# Nanobody design against a charged face of a kinase association domain

Opposite charges lay close together at this site, among polar side chains and a little hydrophobic surface. Covering such a face means replacing its contacts with water without stranding a charge. The target was a calcium/calmodulin-dependent protein kinase II association-domain-containing protein from unclassified Candidatus Heimdallarchaeota, possibly just one domain of it. Nothing was measured: all structures and binding effects were computational predictions.

Target sequence: MKLQISYYEGEFLTENEQIKEVKEVLMKILHGIQLRDNDTYKTYVKEDLTCFEPESQGFQIDGLDFHLFFGKVIPKPESYHLEIVRPTIRVFSDTAYASYTLLVSKKQGVDVKISSANETRIFQKEDGIWKMIHFHRSNTKEN

Starting nanobody: EVQLVESGGGVVQPGGSLRLSCVASRILSSNAMLAWYRQTPGNQRDWLATIINSKTKRYADSVKGRFTVSRDNAKNTVYLQMNSLRPEDTALYYCRDRNEDYWGQGTLVTVSS

Backbone model:
């Protein structure tokens, strides 16, 4: 019998395990975006989400409609790879943030597109599940 | 539009076991998020357990090690297995589809000798 069976079964997660949970949710969201998987997005993102991103052109976007529309109308890539670079994830009780640079490469036909963005995402734990409540995405400098 | 029906409540002695069922009226997606709650008179509903798929499960401190949530996709059903029941587990138990914000009607569990 493992010494830490209570930790195995539940809420005795260490801080490292909570960081792992937040990272797992983050990766589900990021992959879900590339796959246009609105069901996964709705599962891990709060309905009253707020965000700033280049597409908002200086204004905050509220709610899920903008993001779910993207998933309905923009075709997914034939293949993609994503990587979060130098991630910092910090957990404060039932709130967390993740900060990183996101790199994505996508293939569509013969075209390959590589992009990067700096992102901060804020999470809140509700009923045992981490959900994103806010994000900020900005373009990196082009060099 | 998704309706949930709880069942399996009843009277059980302290230390006993009981299995609650929550049957959905429609086929649940593999990412459907269902959760169990309980409520005693005069109190808010307390969260007990959440399941998204067969592997993603979370429990409140008050029930860890005693309650297990599980899912049978073929039967469109989520279960709450309750073991080592105590008198303080007496409550009305609800399930909820977190993705569609519908509450079940509840099933009563009474733990008494």
């Amino acid at each position: 019998m493992k010494l830490q069976i209570s930790y195995y079964e539940g809420e005795f997660l260490t801080e490292n395990e909570q960081i792992k949970e937040v990272k797992e949710v983050l990766m589900k969201i990021l992959h879900g975006i590339q796959l246009r998987d609105n069901d996964t997005y709705k599962t891990y993102v709060k309905e009253d989400l707020t965000c700033f991103e280049p597409e908002s052109q200086g204004f905050q976007i509220d709610g899920l409609d903008f993001h779910l529309f993207f998933g309905k109308v923009i075709p997914k890539p034939e293949s993609y790879h994503l990587e979060i670079v130098r991630p910092t994830i910090r957990v404060f009780s039932d709130t967390a943030y993740a900060s990183y640079t996101l790199l994505v490469s996508k293939k569509q036909g013969v075209d390959v597109k590589i992009s990067s963005a700096n992102e901060t995402r804020i999470f809140q734990k509700e009923d045992g599940i981490w959900k994103m409540i806010h994000f900020h995405r900005s373009n990196t400098k082009e060099n | 539009e998704v309706q949930l029906v709880e069942s399996g409540g009843g009277v059980v002695q302290p230390g006993g076991s009981l299995r609650l069922s929550c049957v959905a009226s429609r086929i649940l997606s593999s990412n459907a998020m269902l959760a169990w709650y309980r409520q005693t008179p005069g109190n808010q509903r307390d969260w007990l357990a959440t399941i998204i798929n067969s592997k993603t499960k979370r429990y409140a401190d008050s029930v860890k090690g005693r309650f297990t949530v599980s899912r049978d996709n073929a039967k469109n059903t989520v279960y709450l297995q309750m073991n080592s029941l105590r008198p303080e587990d007496t409550a009305l138990y609800y399930c909820r589809d977190r993705n569609e914000d519908y509450w079940g009607q509840g099933t009563l569990v009474t733990v008494s000798s």

Numbering runs sequentially along each chain, without an antibody scheme.

The target presented a helical patch (Asp39, Thr40, Lys42, Thr43, Tyr44) and a loop (Asp127, Gly128) flanked by strand residues Glu126, Ile129 and Lys131. The nanobody initially met the helix through CDR1 and CDR2, while its framework residues Tyr37 and Trp47 hydrogen-bonded to the loop. Each candidate was compared with the parent sequence, the best design at that point.

## T50P + Y59K + N99G

In the binder's CDR2, Thr50 hydrogen-bonded to the backbone of target Asp127 and rested against target Ile129, while Tyr59 had no lasting contact. CDR3 Asn99 grazed target Thr43.

The candidate ranked far worse, and no reliable pose emerged. Proline lacks threonine's hydroxyl and restricts the backbone, a plausible but unisolated cause.

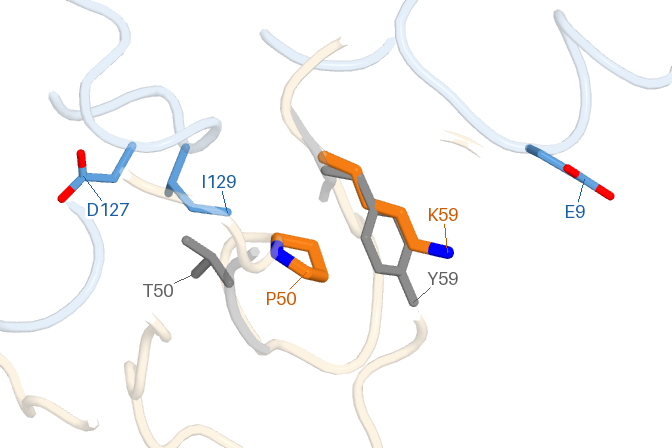
T50P and Y59K on the parent's pose with target Glu9, Asp127 and Ile129; old side chains are gray, new ones orange and target residues blue. Here and below, any dashes link polar atoms that lie close in one sampled model; the text goes by what most predictions agree on, which may be fewer bonds.

## T50A + I52K + Y59V

Binder Thr50 and the noncontacting Tyr59 changed again, along with CDR2 Ile52, which lay against target Thr43, Tyr44 and Ile129.

Predicted affinity fell sharply, leaving the docking uncertain. Alanine could not supply the hydroxyl bond, and lysine probably brought charge into one of the few nonpolar contacts.

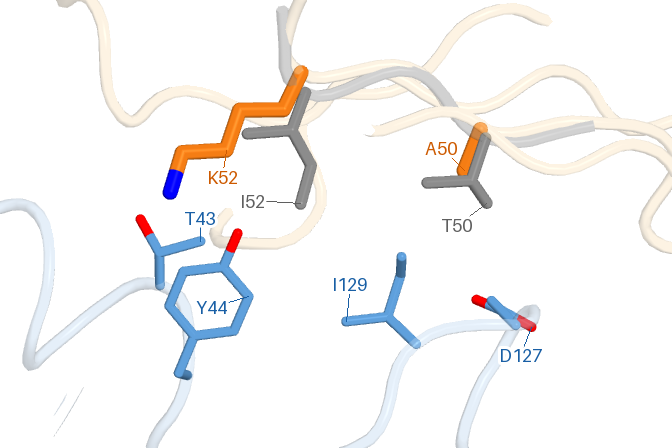
I52K and T50A on the parent's pose, with target Thr43, Tyr44, Asp127 and Ile129.

## M33G + Y59K

The binder's CDR1 Met33 leaned on target Ile129 and Lys131; its Tyr59 had no steady partner.

This pair scored below the parent sequence and gave no dependable complex. Glycine may have removed packing and loosened the loop, though Y59K could have contributed.

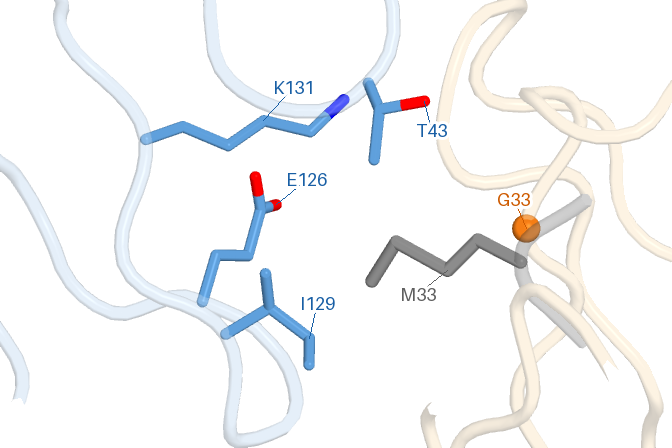
M33G with target Thr43, Glu126, Ile129 and Lys131.

## T50L + R98Q

Binder Thr50 bonded to the target loop, and CDR3 Arg98 formed salt bridges with target Glu126 and Asp127 despite the nearby positive Lys131.

Computed binding went down steeply, with no convincing placement. Leucine offers no hydroxyl and glutamine no charge, so both links to target Asp127 were probably compromised.

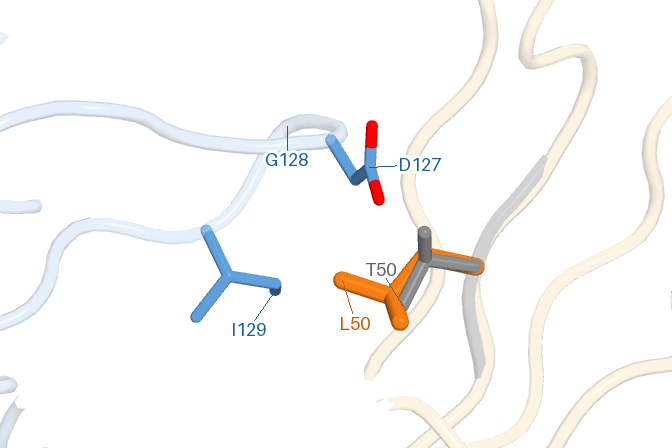
T50L on the parent's pose, with target Asp127, Gly128 and Ile129.

## R58K + R98N

The binder's CDR2 Arg58 paired with target Glu21 and touched Gly128, while its Arg98 engaged target Glu126 and Asp127.

The result ranked far worse and could not be docked with confidence. Lysine preserved a charge whereas the short, neutral asparagine did not, making R98N the likelier culprit.

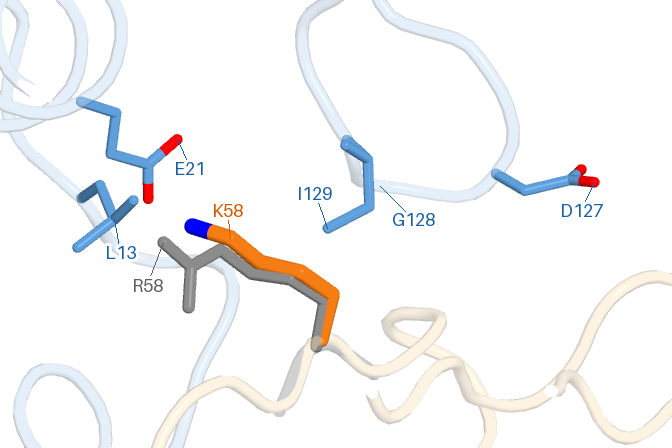
R58K on the parent's pose, with target Glu21, Asp127 and Gly128.

## I52V + R58S + N99R

Binder Ile52 contacted target Thr43, Tyr44 and Ile129, and binder Arg58 reached target Glu21 and Gly128. Binder Asn99 only brushed target Thr43.

Predicted affinity increased, and this candidate became the parent sequence. In the binder, Val52 touched target Thr43, and Ser58 traded the salt bridge for a hydrogen bond to the target Gly128 backbone. The new Arg99 paired with target Asp39 and bonded to Thr43, although it lay against the like-charged Lys42. Binder Ser29 and Asn31 also gained hydrogen bonds to target Asp39. Fuller engagement of the helix may explain the gain, but no mutation was tested alone.

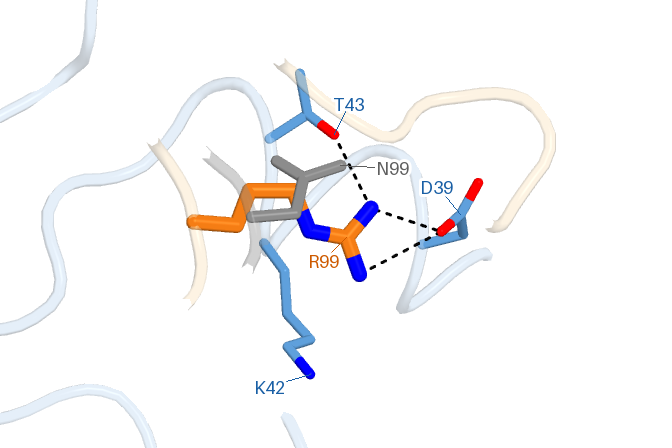
N99R with target Asp39, Lys42 and Thr43.

## N31V + M33A + E100D

The binder's CDR1 Asn31 hydrogen-bonded to target Asp39, Thr40 and Thr43, partly through its backbone. Binder Met33 covered target Ile129 and Lys131, and CDR3 Glu100 paired with target Lys42.

Computed binding went down, and the pose was unresolved. Removing polar bonds while shortening other side chains may have been too much for this background.

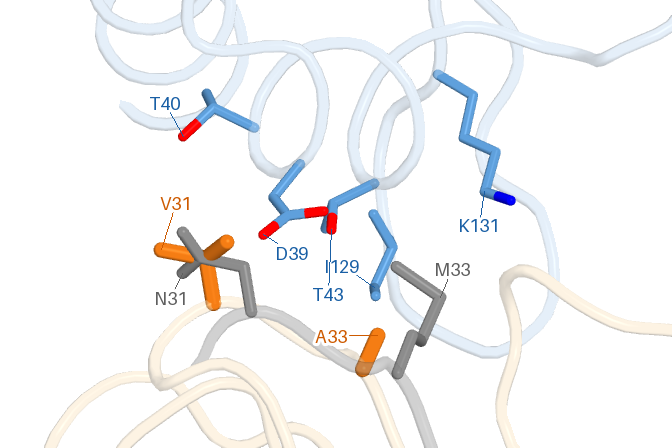
N31V and M33A with target Asp39, Thr40, Thr43, Ile129 and Lys131.

## N53G + E100D

The binder's CDR2 Asn53 made no consistent contact, while its Glu100 held the salt bridge to target Lys42.

The candidate scored above the parent sequence and replaced it. Neither new residue touched the target steadily, so the contacts did not explain the improvement.

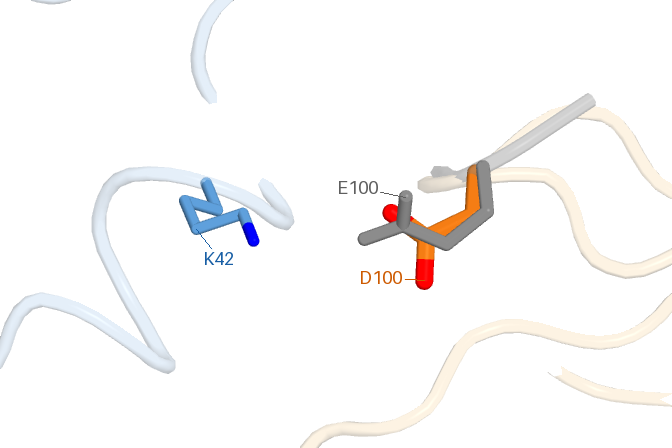
E100D with target Lys42.

## V52T + R99E + D100E

Binder Val52 now sat against target Ile129, and binder Arg99 engaged target Asp39 and Thr43 near Lys42. Binder Asp100 had no stable partner.

Predicted affinity decreased greatly, and no trustworthy pose remained. Glutamate at position 99 may have been repelled by target Asp39, while threonine added polarity to a hydrophobic contact.

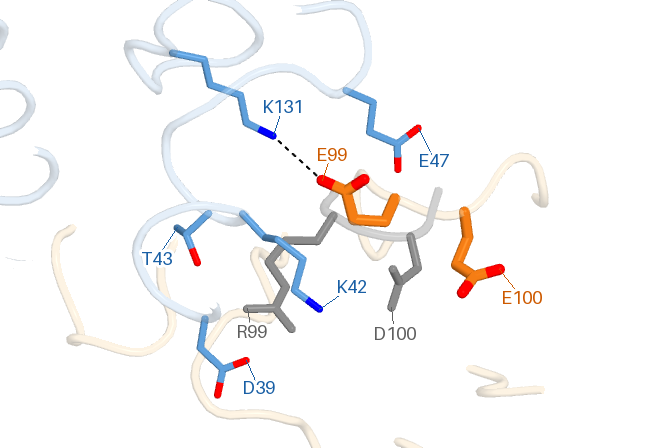
R99E and D100E with target Asp39, Lys42, Thr43, Glu47 and Lys131.

## N31V + M33A + R99T

Binder Asn31 bonded to target Asp39, Thr40 and Thr43, and binder Met33 lay on target Ile129 and Lys131. Binder Arg99 paired with target Asp39 beside the positive Lys42.

This combination ranked better and was carried forward. Binder Val31 nestled against target Asp39 and Thr40, keeping the backbone bond to Thr43, while binder Ala33 made only faint contact. Binder Thr99 touched target Lys42 and hydrogen-bonded to Thr43. Elsewhere, binder Asp100 gained a salt bridge to target Lys42, and binder Arg98 settled against target Ile129.

Removing a positive charge beside target Lys42 may have favored that salt bridge. The same CDR1 mutations had belonged to a losing candidate carrying Arg99 and Asn53, so their effect appeared to depend on context.

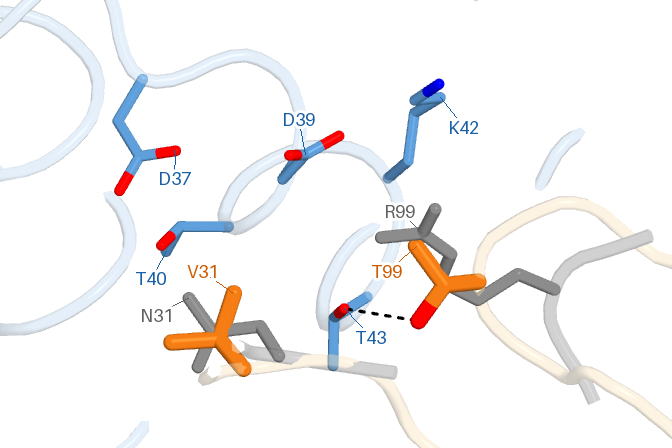
R99T and N31V with target Asp39, Thr40, Lys42 and Thr43.

## S29G + R98Y

The binder's CDR1 Ser29 touched target Asp39. Its Arg98 bridged target Glu126 and Asp127, rested on Ile129 and bonded through its backbone to Lys131.

The candidate scored far below the parent sequence, without a credible pose. Tyrosine can pack and hydrogen-bond, but probably could not replace the charge pairing.

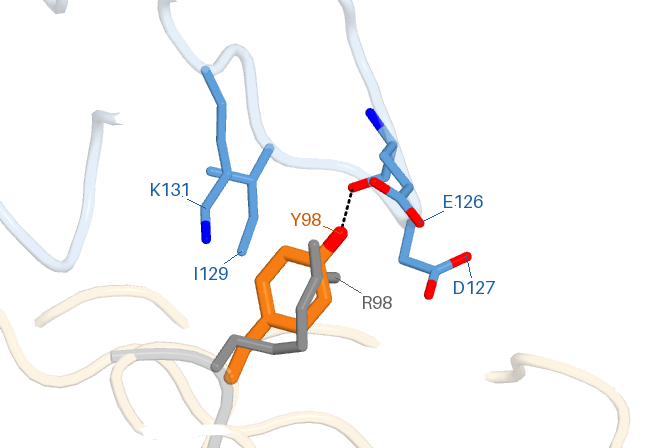
R98Y with target Glu126, Asp127, Ile129 and Lys131.

## V31R + R98S

Binder Val31 lay against target Asp39 and Thr40, and binder Arg98 paired with target Glu126 and Asp127.

Computed binding dropped a long way, although a pose persisted. Binder Arg31 formed a salt bridge with target Asp37 and bonded to Thr40. Binder Ser98 hydrogen-bonded to target Asp127, which also gained a salt bridge from binder Arg96. These new contacts apparently could not make up for losing target Glu126 and the original arginine's packing on Ile129.

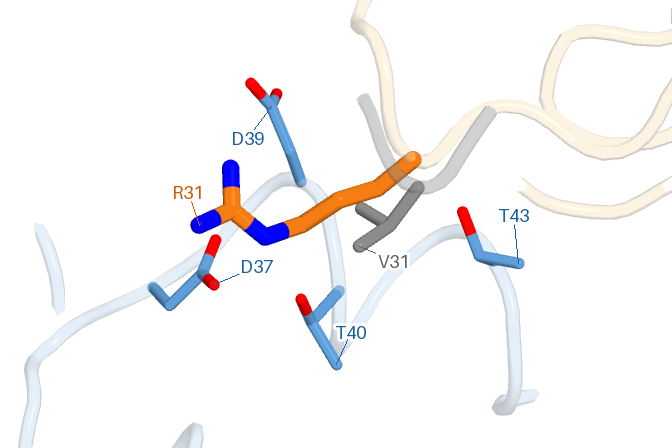
V31R with target Asp37, Asp39, Thr40 and Thr43.

## T50V + R98F

Binder Thr50 and Arg98 both contacted target Asp127 and Ile129, with the arginine also reaching Glu126.

The pair ranked far worse, and its placement was unreliable. Valine keeps threonine's shape without the hydroxyl, and phenylalanine is uncharged, so the target's acids probably lost polar partners.

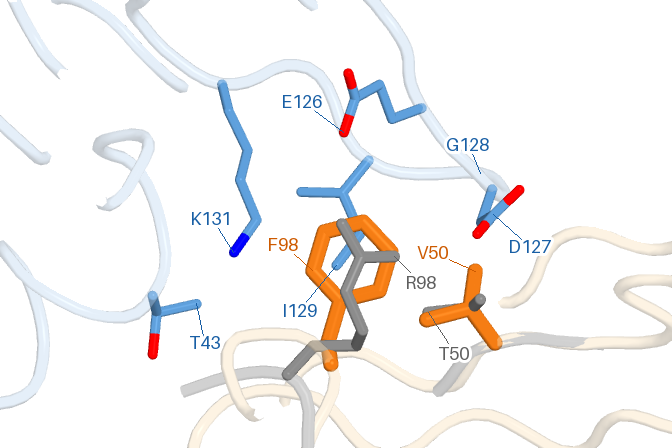
R98F and T50V on the parent's pose, with target Glu126, Asp127, Ile129 and Lys131.

## S29D + T50Y + T99D

In the binder, Ser29 touched target Asp39, Thr50 bonded to the target Asp127 backbone, and Thr99 met target Lys42 and Thr43.

A large decrease in predicted affinity followed, with no settled pose. Both new carboxylates could have been repelled by target Asp39, and tyrosine may have been too bulky beside the loop.

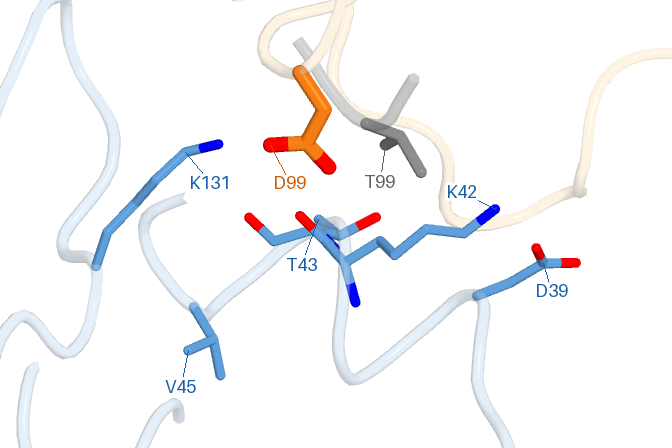
T99D on the parent's pose, with target Asp39, Lys42 and Thr43.

## K55D + S58R

The binder's CDR2 Lys55 had no persistent contact, and its Ser58 hydrogen-bonded to the backbone of target Gly128.

The candidate scored below the parent sequence. Binder Arg58 regained the salt bridge to target Glu21 but lacked serine's backbone bond, and binder Arg98 shifted its packing from target Ile129 to Asp127. That exchange may have been unfavorable, though the charge reversal at binder Asp55, still out of contact, could also have mattered.

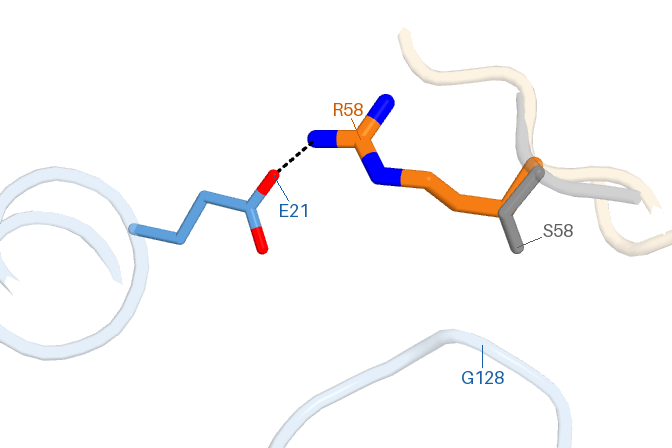
S58R with target Glu21 and Gly128.

## S29H + V31T + A33Y

In the binder's CDR1, Ser29 touched target Asp39, Val31 met target Asp39, Thr40 and Thr43, and Ala33 skimmed target Thr43 and Ile129.

Computed binding went far down, and the model found no secure pose. The added rings may have crowded the interface, although methionine had once fitted at position 33.

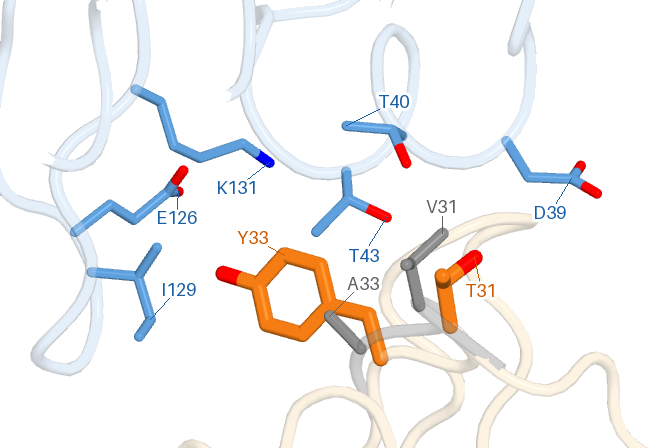
V31T and A33Y with target Asp39, Thr40, Thr43 and Ile129.

## T50I + R96S + R98N

Binder Thr50 bonded to the target Asp127 backbone, and CDR3 Arg96 lightly touched the same residue. Binder Arg98 paired with target Glu126 and Asp127.

This candidate ranked far worse, with its binding mode undetermined. Removing the hydroxyl and both positive charges probably left the acidic loop poorly matched.

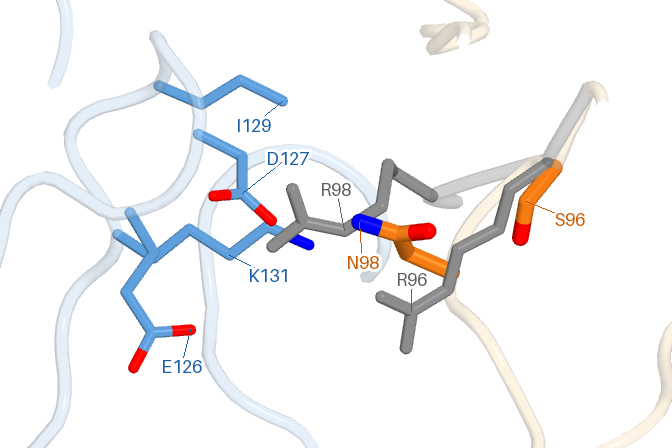
R98N and R96S on the parent's pose, with target Glu126, Asp127, Ile129 and Lys131.

## What this target wants from a binder

The best design carried N31V + M33A + I52V + N53G + R58S + R99T + E100D. It ranked far better than the start, with a moderately confident predicted interface.

Final nanobody: EVQLVESGGGVVQPGGSLRLSCVASRILSSVAALAWYRQTPGNQRDWLATIVGSKTKSYADSVKGRFTVSRDNAKNTVYLQMNSLRPEDTALYYCRDRTDDYWGQGTLVTVSS

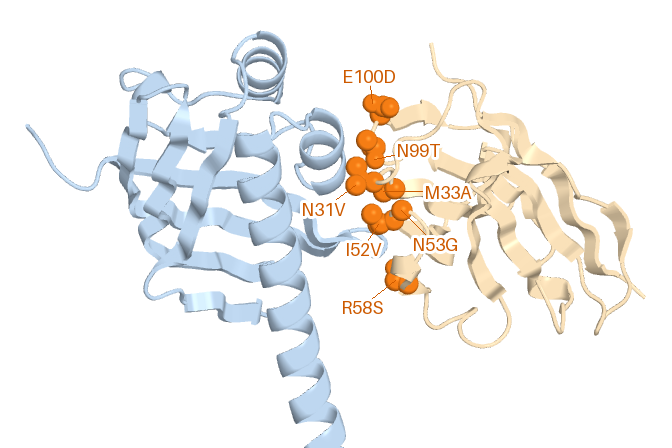
The final complex, with the target pale blue, the binder pale orange and side chains that differ from the start as orange spheres.

The predictions favored a polar grip on the target loop around Asp127. Binder Arg98 supplied a long positive side chain for target Glu126 and Asp127, and binder Thr50 a compact hydroxyl for the loop backbone. Every candidate replacing either ranked far worse, though always with other mutations present. Framework Tyr37 and Trp47 also held the loop but were never varied. Nearby, the predictions favored a small hydrogen-bonding residue at binder position 58 for target Gly128 and an aliphatic one at 52 for target Ile129.

At the helix, the favored binder combination was compact Ser29, Val31 and Ala33, neutral Thr99 bonded to target Thr43, and acidic Asp100 paired with target Lys42. The predictions argued against acids at binder positions 29 and 99, rings at 29 and 33, and charged or polar replacements at 52, each seen only in combination. An added salt bridge did not by itself signal better predicted binding.